Worked Problems in Nanobody Binding: The NT5C Nucleotidase

The target is NT5C, a deoxypyrimidine-specific 5' nucleotidase type C protein from the bacterial family Oxalobacteraceae; the chain shown may be one domain of it. Enzymes of this kind remove phosphate from nucleotides.

Target sequence: MKPLIFLDFDDVIAIHPDYTSGVVLAALRSGKPHLATELWANVFHQELRANLERLHDEFEPSYVISSTWSTYLSRDEIQEVLIRGGLGFVAASLHSNWRSATEVGSYRVTDIAAWLRTNGATRPFTYVILDDLSSGRTLVDSVLEPYTVFCDEWVGFTEVQLERAVAILRAQRTT

The binder is a nanobody, a single antibody domain that reaches its target mainly through three loops, CDR1, CDR2 and CDR3. Residues in both proteins are numbered sequentially along the chains shown.

Starting design: DVQLVESGGGLVQPGGSLRLSCAASESIRGIRDLAWYRQGPGEQRELVAVIALRGNTAYADSVKGRFTISRDNAKNMVYLLMSNLRPEDTAVYYCNRFLRGPWGQGTQVTVSS

Co-folded model of the target and the binder:
């Protein structure tokens, strides 16, 4: 069974102070998104992308977008952003139910728990949640916390966080 | 939550200029994206301009070259300088933390002869 990664963007893979979600939206609506070459080179940090790719290479997961970006971007727009930003392997591996976050202001724990309930009728999922302590604060002290890697603001999915994600996924494969 | 209050709207002739202001209730120094949006009669709210933490800006095609967004972190202010205004710029203008509610009342800009 393919494991799931619930993937947040801000403070997980997107840490640049000037190539941000607002600039992404403006580029997509410009009619000329291909010209924003500096945006696409920088929106997803190179080292963080590389760490996510290492996780991807070991586990061949499906992705569920767990980010406020999915509340104002469509599936096609999310795939375009991922491809342009150097995360084509994520775009190619989106789950058919591709997002857990559908409304601004919803609690992360509630969105992910509802997704798991709706999509995992007969077996425990193998999964990991990649989030930060701001957007992911409701995961702290929840039943989902043991499956969560908390990234630090402006730092993101470092090698330390990668090792935690690997450990979480490997531990679930032994059951 | 940061409260953002818009002001500076009014009636302007085509080709005119107007400066909108947005006052924040708290420090904006840590806010990644601040943006101006607008909503014309019977239309959906659309992004007009965004300014990122270190000053990178982006604009909707319809306003590029005519509008300038800026932020003054020391005064907790965001501005939208609008030049060469057109009737199609008529809308209620809103300032916000990039699609994060709640929305303020906005400030009305009317471009008419």
């Amino acid at each position: 069974m393919k494991p799931l990664i619930f993937l947040d963007f801000d403070d997980v893979i997107a840490i640049h102070p000037d190539y941000t979600s607002g600039v992404v939206l403006a580029a997509l609506r410009s009619g000329k998104p291909h010209l924003a070459t500096e945006l696409w080179a920088n929106v997803f940090h190179q080292e963080l992308r590389a760490n996510l790719e290492r996780l991807h290479d070991e586990f061949e997961p499906s992705y569920v977008i767990s980010s406020t970006w999915s509340t104002y971007l469509s599936r096609d727009e999310i795939q375009e952003v991922l491809i342009r930003g150097g995360l084509g392997f994520v775009a190619a591996s989106l789950h058919s139910n591709w997002r857990s976050a559908t409304e601004v202001g919803s609690y992360r724990v509630t969105d992910i728990a509802a997704w798991l309930r709706t999509n995992g009728a007969t077996r425990p999922f193998t999964y990991v949640i990649l989030d930060d302590l701001s957007s992911g604060r409701t995961l702290v002290d929840s039943v989902l916390e043991p499956y969560t890697v908390f990234c630090d603001e402006w730092v993101g999915f470092t090698e330390v966080q990668l090792e935690r994600a690997v450990a979480i996924l490997r531990a679930q494969r032994t059951t | 939550d940061v409260q953002l209050v818009e002001s500076g709207g009014g009636l302007v002739q085509p080709g005119g200029s107007l400066r909108l202001s947005c006052a924040a209730s708290e420090s904006i120094r840590g806010i990644r994206d601040l943006a101006w949006y607008r909503q014309g009669p019977g239309e959906q709210r659309e992004l007009v301009a965004v300014i990122a933490l270190r000053g990178n800006t982006a604009y909707a095609d319809s306003v590029k070259g005519r509008f300038t967004i800026s932020r003054d972190n020391a005064k907790n202010m965001v501005y939208l300088l609008m030049s060469n205004l057109r009737p199609e710029d008529t809308a209620v203008y809103y300032c916000n933390r990039f699609l994060r509610g709640p929305w303020g009342q906005g400030t009305q800009v009317t471009v008419s002869s």

The site combines three surfaces. One is acidic, with target Asp10 and Asp11 near Trp154. The second is a loop running from Pro17 through Asp18 to Thr20. The third is helical and offers Ser21, Gly22, Leu25, Ala26 and Tyr72. In the starting model, CDR1 faces the acidic residues and the start of the helix, CDR2 lies along the loop, and CDR3 covers the helical surface.

Structures and binding effects alike are computed here, not measured, so each one should be read as a prediction. Every mutant carries one change to the working design, meaning the best design so far, and is compared with it.

1. Q: Arg32 sits in CDR1 of the binder. What does R32K do, swapping one positively charged side chain for another?

A: R32K is predicted to impair binding, so the working design keeps Arg32. In the model, Arg32 forms salt bridges with target Asp10 and Asp11 and lies against Trp154. Lys32 still touches Trp154 but keeps only the salt bridge with Asp11. Both side chains are positive, so charge alone does not seem to be enough; the likely reason is that the smaller charged group of lysine serves two acids less well.

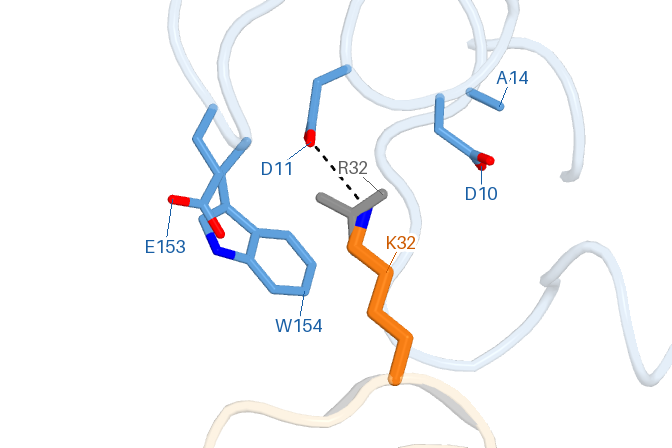
Close-up of R32K, with the old side chain in gray, the new one in orange and target residues Asp10, Asp11, Ala14, Glu153 and Trp154 in blue. In every panel, a dashed line is a polar contact in that particular model; a bond that most other predictions lack is treated as absent in the text.

2. Q: Tyr59 lies toward the end of CDR2. What follows from Y59D, which replaces a large aromatic side chain with a small, negative one?

A: Binding is predicted to stay about the same, and the change is not carried forward. Neither Tyr59 nor Asp59 has a lasting contact with the target. Two contacts made by other binder residues drop out, Asp33 against Thr20 and Leu47 against Leu25, with little expected effect. The simplest inference is that position 59 sits too far from the target for its side chain to matter much.

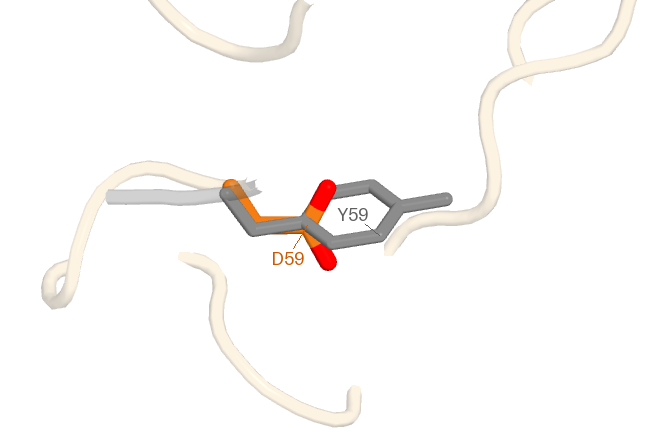
Close-up of Y59D, where no target residue is close enough to be drawn.

3. Q: Phe98 is in CDR3. What happens with F98M, which trades a rigid aromatic ring for a flexible, unbranched hydrophobic chain?

A: F98M is predicted to improve binding by a large margin, and it joins the working design. The contacts do not reveal why: Phe98 and Met98 both rest on target Ser21, Gly22, Leu25 and Tyr72. Methionine keeps the hydrophobic character this surface appears to suit, and its flexibility may let it settle more closely there, but that is only a possibility.

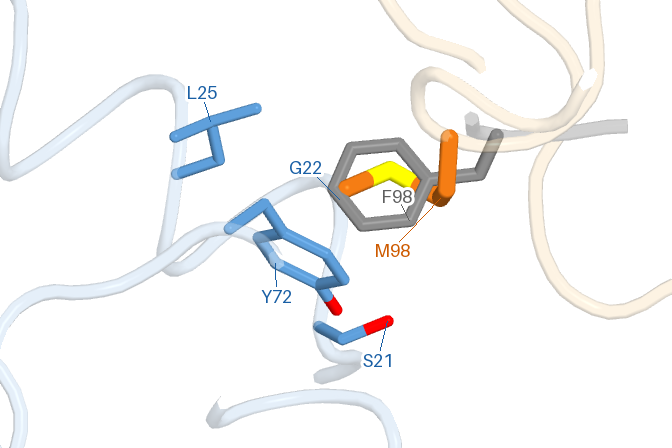
Close-up of F98M, with target residues Ser21, Gly22, Leu25 and Tyr72.

4. Q: Val50 is at the start of CDR2. How does the working design respond to V50M, a longer hydrophobic side chain?

A: V50M is expected to hurt binding badly, so Val50 stays. In the working design, Val50 sits against target Gly22. With Met50 the model no longer settles on a trustworthy placement of the binder, so there are no new contacts to compare. Since both residues are hydrophobic, size is the more likely problem: the longer chain may not fit in the space beside Gly22.

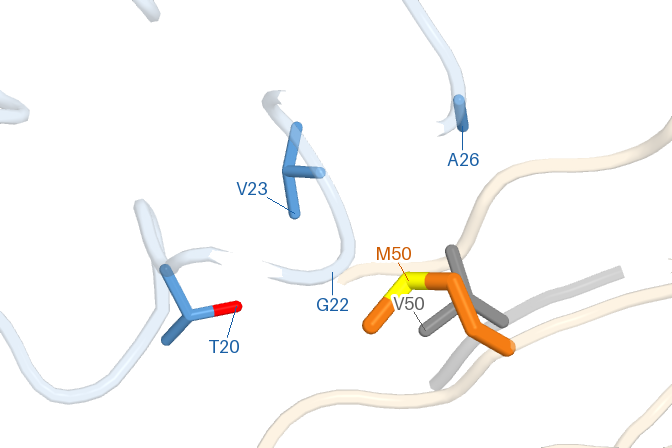
Close-up of V50M, with target residues Thr20, Gly22, Val23 and Ala26.

5. Q: Gly55, in CDR2, has no side chain beyond a hydrogen. What does G55I do by adding a branched hydrophobic one?

A: This mutant is predicted to bind less well than the working design, which therefore keeps Gly55. The recorded contact does not explain the loss, because the backbone of residue 55 hydrogen-bonds to target Asp18 before and after the change. Isoleucine gains no contact of its own, and its bulk may strain a loop that glycine leaves free to bend.

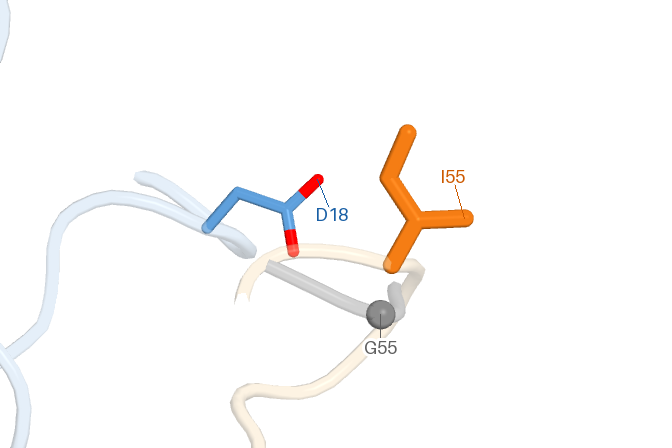
Close-up of G55I, with target residue Asp18.

6. Q: Asn56, also in CDR2, is small and polar. What is the effect of N56Y, which brings in a large aromatic ring with a hydroxyl group?

A: N56Y is predicted to impair binding and is left out. Asn56 holds target Asp18 with two hydrogen bonds, one from its own backbone and one from its side chain to the backbone of Asp18. Tyr56 loses both, although it spreads over Asp18, Tyr19 and Val23. Nearby, Leu53 loses its backbone hydrogen bond and its packing with Pro17, and Arg54 loses its backbone hydrogen bond to Asp18. The added ring contact probably does not repay the lost hydrogen bonds.

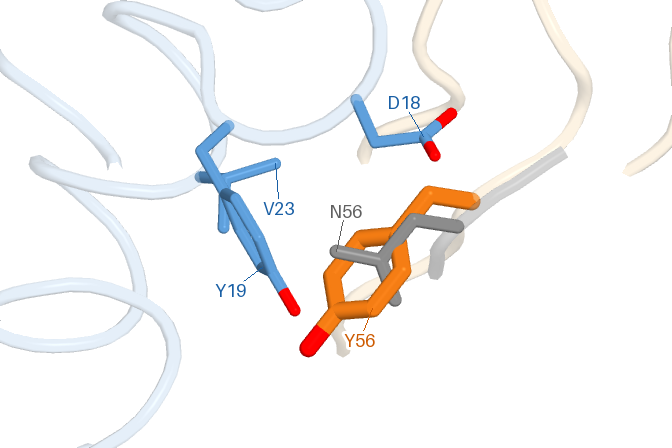
Close-up of N56Y, with target residues Asp18, Tyr19 and Val23.

7. Q: What if the same asparagine becomes a long, positively charged side chain, as in N56R?

A: Little net change is expected, and the working design keeps Asn56. Arg56 gives up the side-chain hydrogen bond to the backbone of Asp18 but retains the one made by its own backbone. It also gains a hydrogen bond to Tyr19 and reaches across Tyr19 and Val23, while binder Ala52 now touches Thr20. Gains and losses seem to balance, helped perhaps by a positive charge close to the negative Asp18.

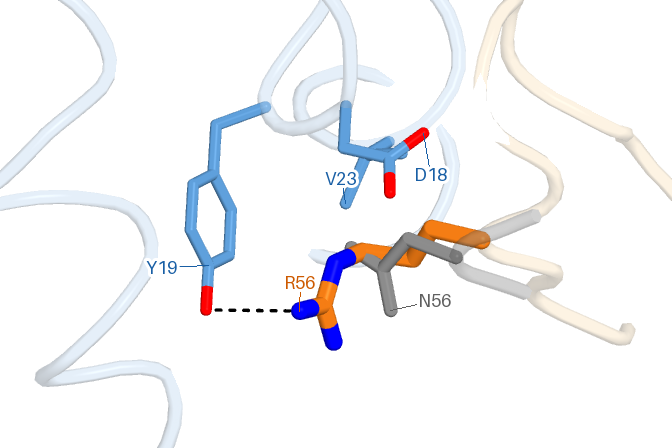
Close-up of N56R, with target residues Asp18, Tyr19 and Val23.

8. Q: N56F places an aromatic ring at this position without tyrosine's hydroxyl. How does it fare?

A: Badly: N56F is predicted to impair binding severely, and Asn56 remains. Phe56 covers Asp18, Tyr19 and Val23, yet both hydrogen bonds of Asn56 to Asp18 are gone, along with the same Leu53 and Arg54 contacts that N56Y loses. A nonpolar ring is a poor stand-in for a polar side chain beside a charged aspartate. The contacts do not show why phenylalanine is expected to do worse than tyrosine.

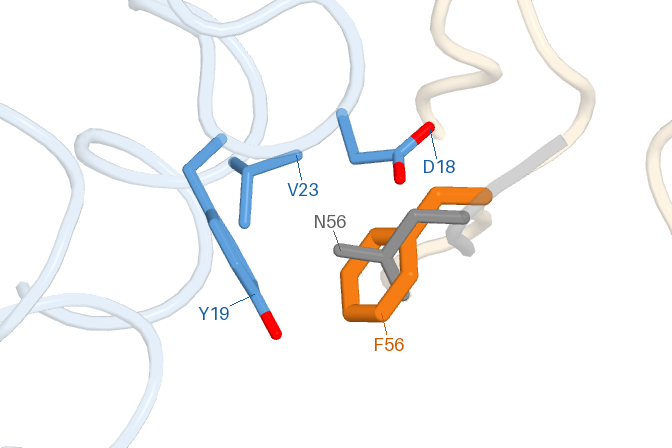
Close-up of N56F, with target residues Asp18, Tyr19 and Val23.

9. Q: Asp33 is in CDR1. What does D33T do, replacing a negative side chain with a smaller, neutral one that is still polar?

A: D33T is expected to hurt binding greatly, and Asp33 is kept. In the working design its side chain hydrogen-bonds to target Thr20 and Ser21 and to the backbone of Gly22, and it also rests against Gly22. The model finds no dependable placement for the Thr33 mutant, so none of these contacts can be counted on. Threonine probably cannot replace the several hydrogen bonds that the charged end of aspartate makes.

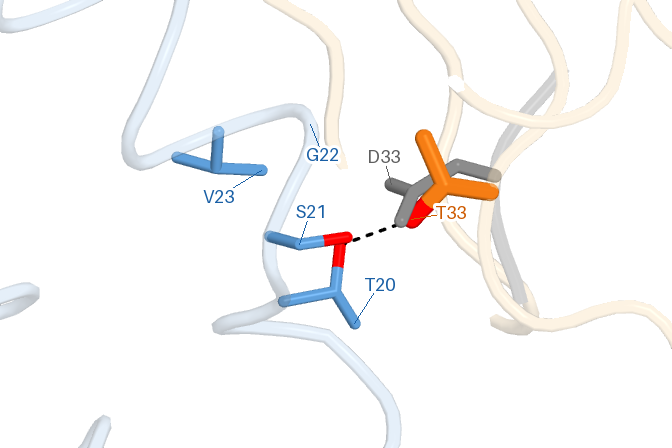
Close-up of D33T, with target residues Thr20, Ser21, Gly22 and Val23.

10. Q: Position 50 is changed again, this time to a large aromatic residue. What is the outcome of V50Y?

A: A large loss of binding is predicted, so Val50 stays in place. Its contact with Gly22 cannot be compared with a new one, because the model of the Tyr50 mutant is not reliable. Methionine and tyrosine differ in shape and polarity but are both larger than valine, which again points to limited room.

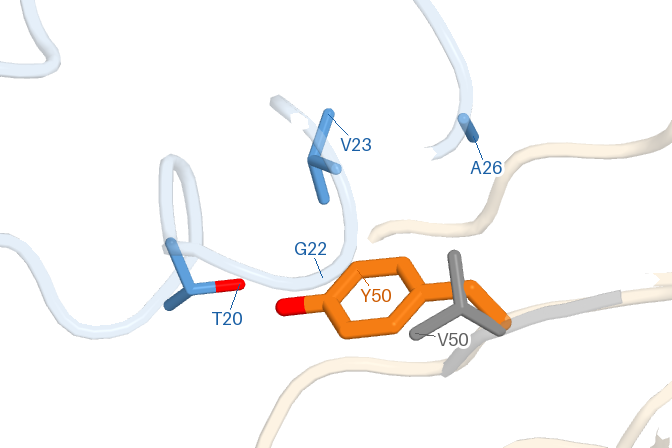
Close-up of V50Y laid onto the earlier design's pose, with target residues Thr20, Gly22, Val23 and Ala26.

11. Q: Arg54 is in CDR2. What comes of R54T, which exchanges a long, positive side chain for a short, neutral one?

A: R54T is predicted to impair binding severely and is not adopted. Arg54 lies against target Pro17, and its backbone hydrogen-bonds to Asp18. Thr54 keeps that backbone bond and even adds a side-chain hydrogen bond to Asp18, but no longer covers Pro17. Loss of reach and of positive charge beside an acidic residue may both contribute, though the contacts alone do not account for so large a drop.

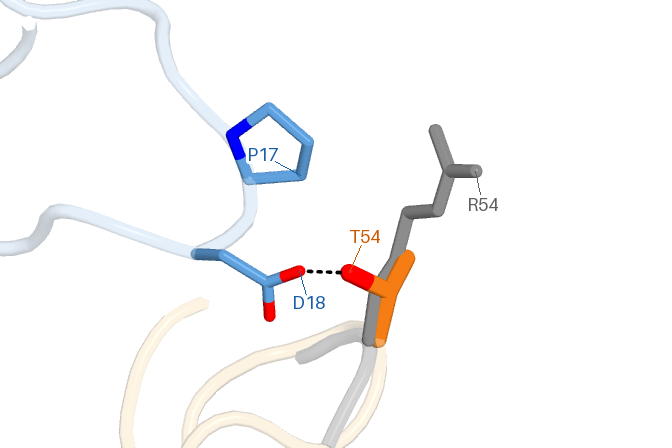
Close-up of R54T, with target residues Pro17 and Asp18.

12. Q: Leu53 is the neighboring CDR2 residue. What does L53I do, given that the two side chains have the same atoms in a different branching pattern?

A: L53I is predicted to improve binding, and it is carried forward alongside F98M. Ile53 still lies against target Pro17 and Trp154. The backbone hydrogen bond with Pro17 passes from residue 53 to Arg54, which gives up its own to Asp18. Arg32 now also touches Asp10, and Ala52 touches Thr20. Isoleucine's shape may let the loop sit a little better while preserving the hydrophobic contact.

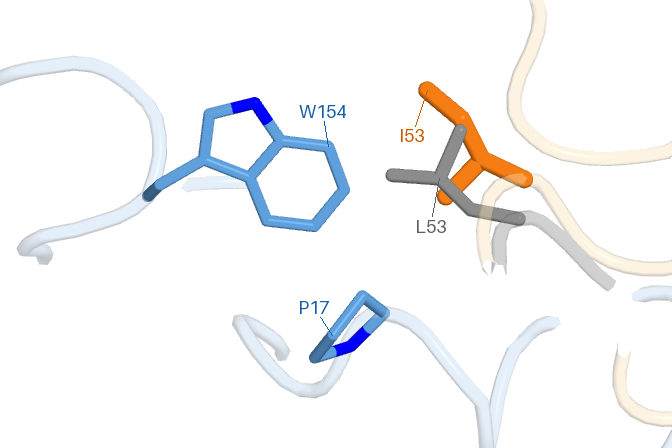
Close-up of L53I, with target residues Pro17 and Trp154.

13. Q: Arg100 is in CDR3. What is the effect of R100S, which removes most of the side chain and its charge?

A: Binding is expected to be about as good as before, and the working design retains Arg100. Arg100 lies against target Val104, whereas Ser100 makes only marginal contact with it. A long, charged side chain resting on a hydrophobic residue may contribute little, so losing most of that contact costs little.

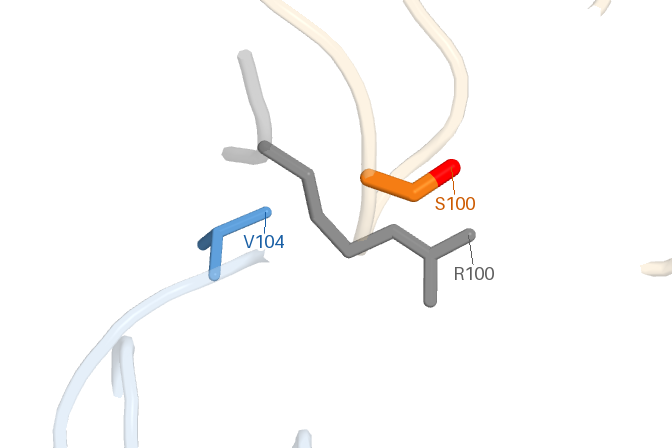
Close-up of R100S, with the old binder laid onto the new pose and target residue Val104.

14. Q: R100H puts a medium-sized ring at the same position. Does it behave differently?

A: No real difference is predicted, and Arg100 again stays. His100 has no lasting contact with the target, so the touch on Val104 disappears. Together with the serine mutant, this suggests that the Val104 contact is dispensable.

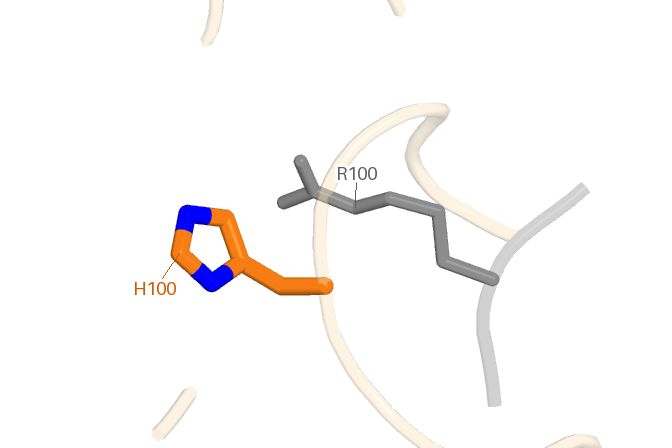
Close-up of R100H, with the old binder laid onto the new pose and no target residue close enough to be drawn.

15. Q: Back at position 56, N56D keeps nearly the same size but adds a negative charge. What happens?

A: N56D is predicted to impair binding severely, and Asn56 is retained. Both hydrogen bonds to Asp18 vanish, and Asp56 touches Val23 instead. The whole binder shifts: Tyr37 and Arg45 move onto Val104, and Leu47 leaves Leu25 and Ala26 for Tyr72, while Arg32 loses its touch on Asp10. Repulsion between two negative side chains, Asp56 and target Asp18, is a likely cause.

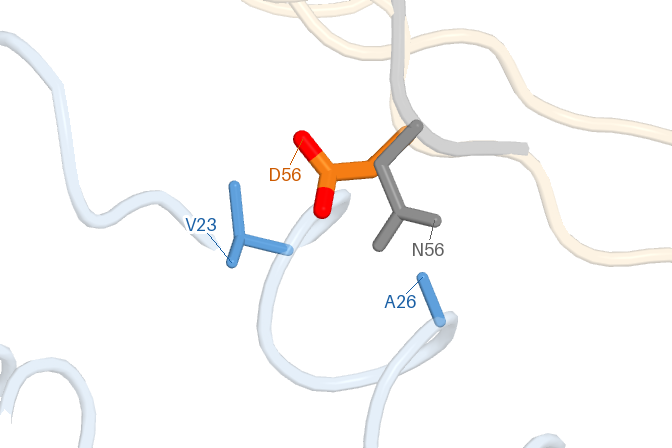
Close-up of N56D, with the old binder laid onto the new pose and target residues Val23 and Ala26.

16. Q: V50Y returns, now in a working design that contains L53I as well as F98M. Does the new background alter the result?

A: It does not: V50Y is again expected to hurt binding badly, and Val50 is kept. As before, Val50 touches Gly22 and the Tyr50 mutant has no reliable modelled placement. The ring's size remains the likeliest obstacle, and Ile53 does not appear to relieve it.

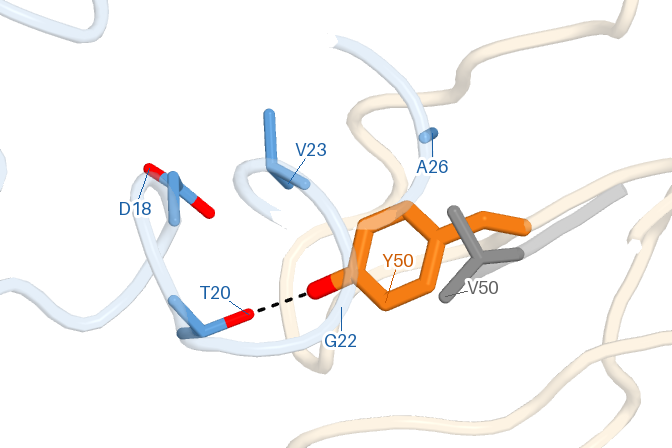
Close-up of V50Y, with target residues Asp18, Thr20, Gly22, Val23 and Ala26.

The best design overall is therefore the starting nanobody with two changes, F98M and L53I. It is predicted to bind far better than the start, and its modelled interface is a confident one.

Final design: DVQLVESGGGLVQPGGSLRLSCAASESIRGIRDLAWYRQGPGEQRELVAVIAIRGNTAYADSVKGRFTISRDNAKNMVYLLMSNLRPEDTAVYYCNRMLRGPWGQGTQVTVSS

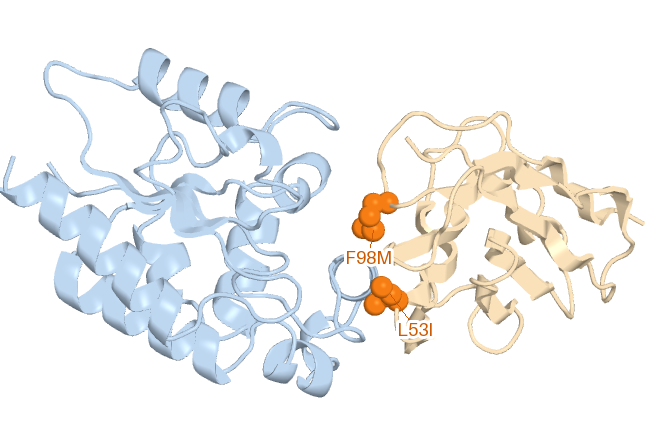
The whole final complex, with the target in pale blue, the binder in pale orange and the side chains that differ from the start as orange spheres.

What does this target want from a binder? At its acidic patch, the predictions favor arginine at position 32, which can pair with both Asp10 and Asp11; lysine is expected to be weaker. Where the helix begins, they favor aspartate at 33 for its hydrogen bonds to Thr20, Ser21 and Gly22, though threonine is the only alternative tried. Beside Gly22, position 50 calls for a side chain as compact as valine, and the larger methionine and tyrosine are both best avoided.

Along the Pro17 to Thr20 loop, the predictions favor isoleucine over leucine at 53, arginine over threonine at 54 and glycine over isoleucine at 55. Position 56 needs a side chain that keeps the binder's hold on Asp18: asparagine does, and arginine is expected to do about as well. Aromatic rings and a negative charge are to be avoided there.

On the helical surface, a hydrophobic residue at 98 suits Leu25 and Tyr72, with methionine strongly favored over phenylalanine for reasons the contacts leave open. Positions 59 and 100 appear tolerant of the changes tried, so they offer freedom more than binding strength. Leu47 and Leu99 also touch the helical surface, but neither is varied here, so their importance remains untested.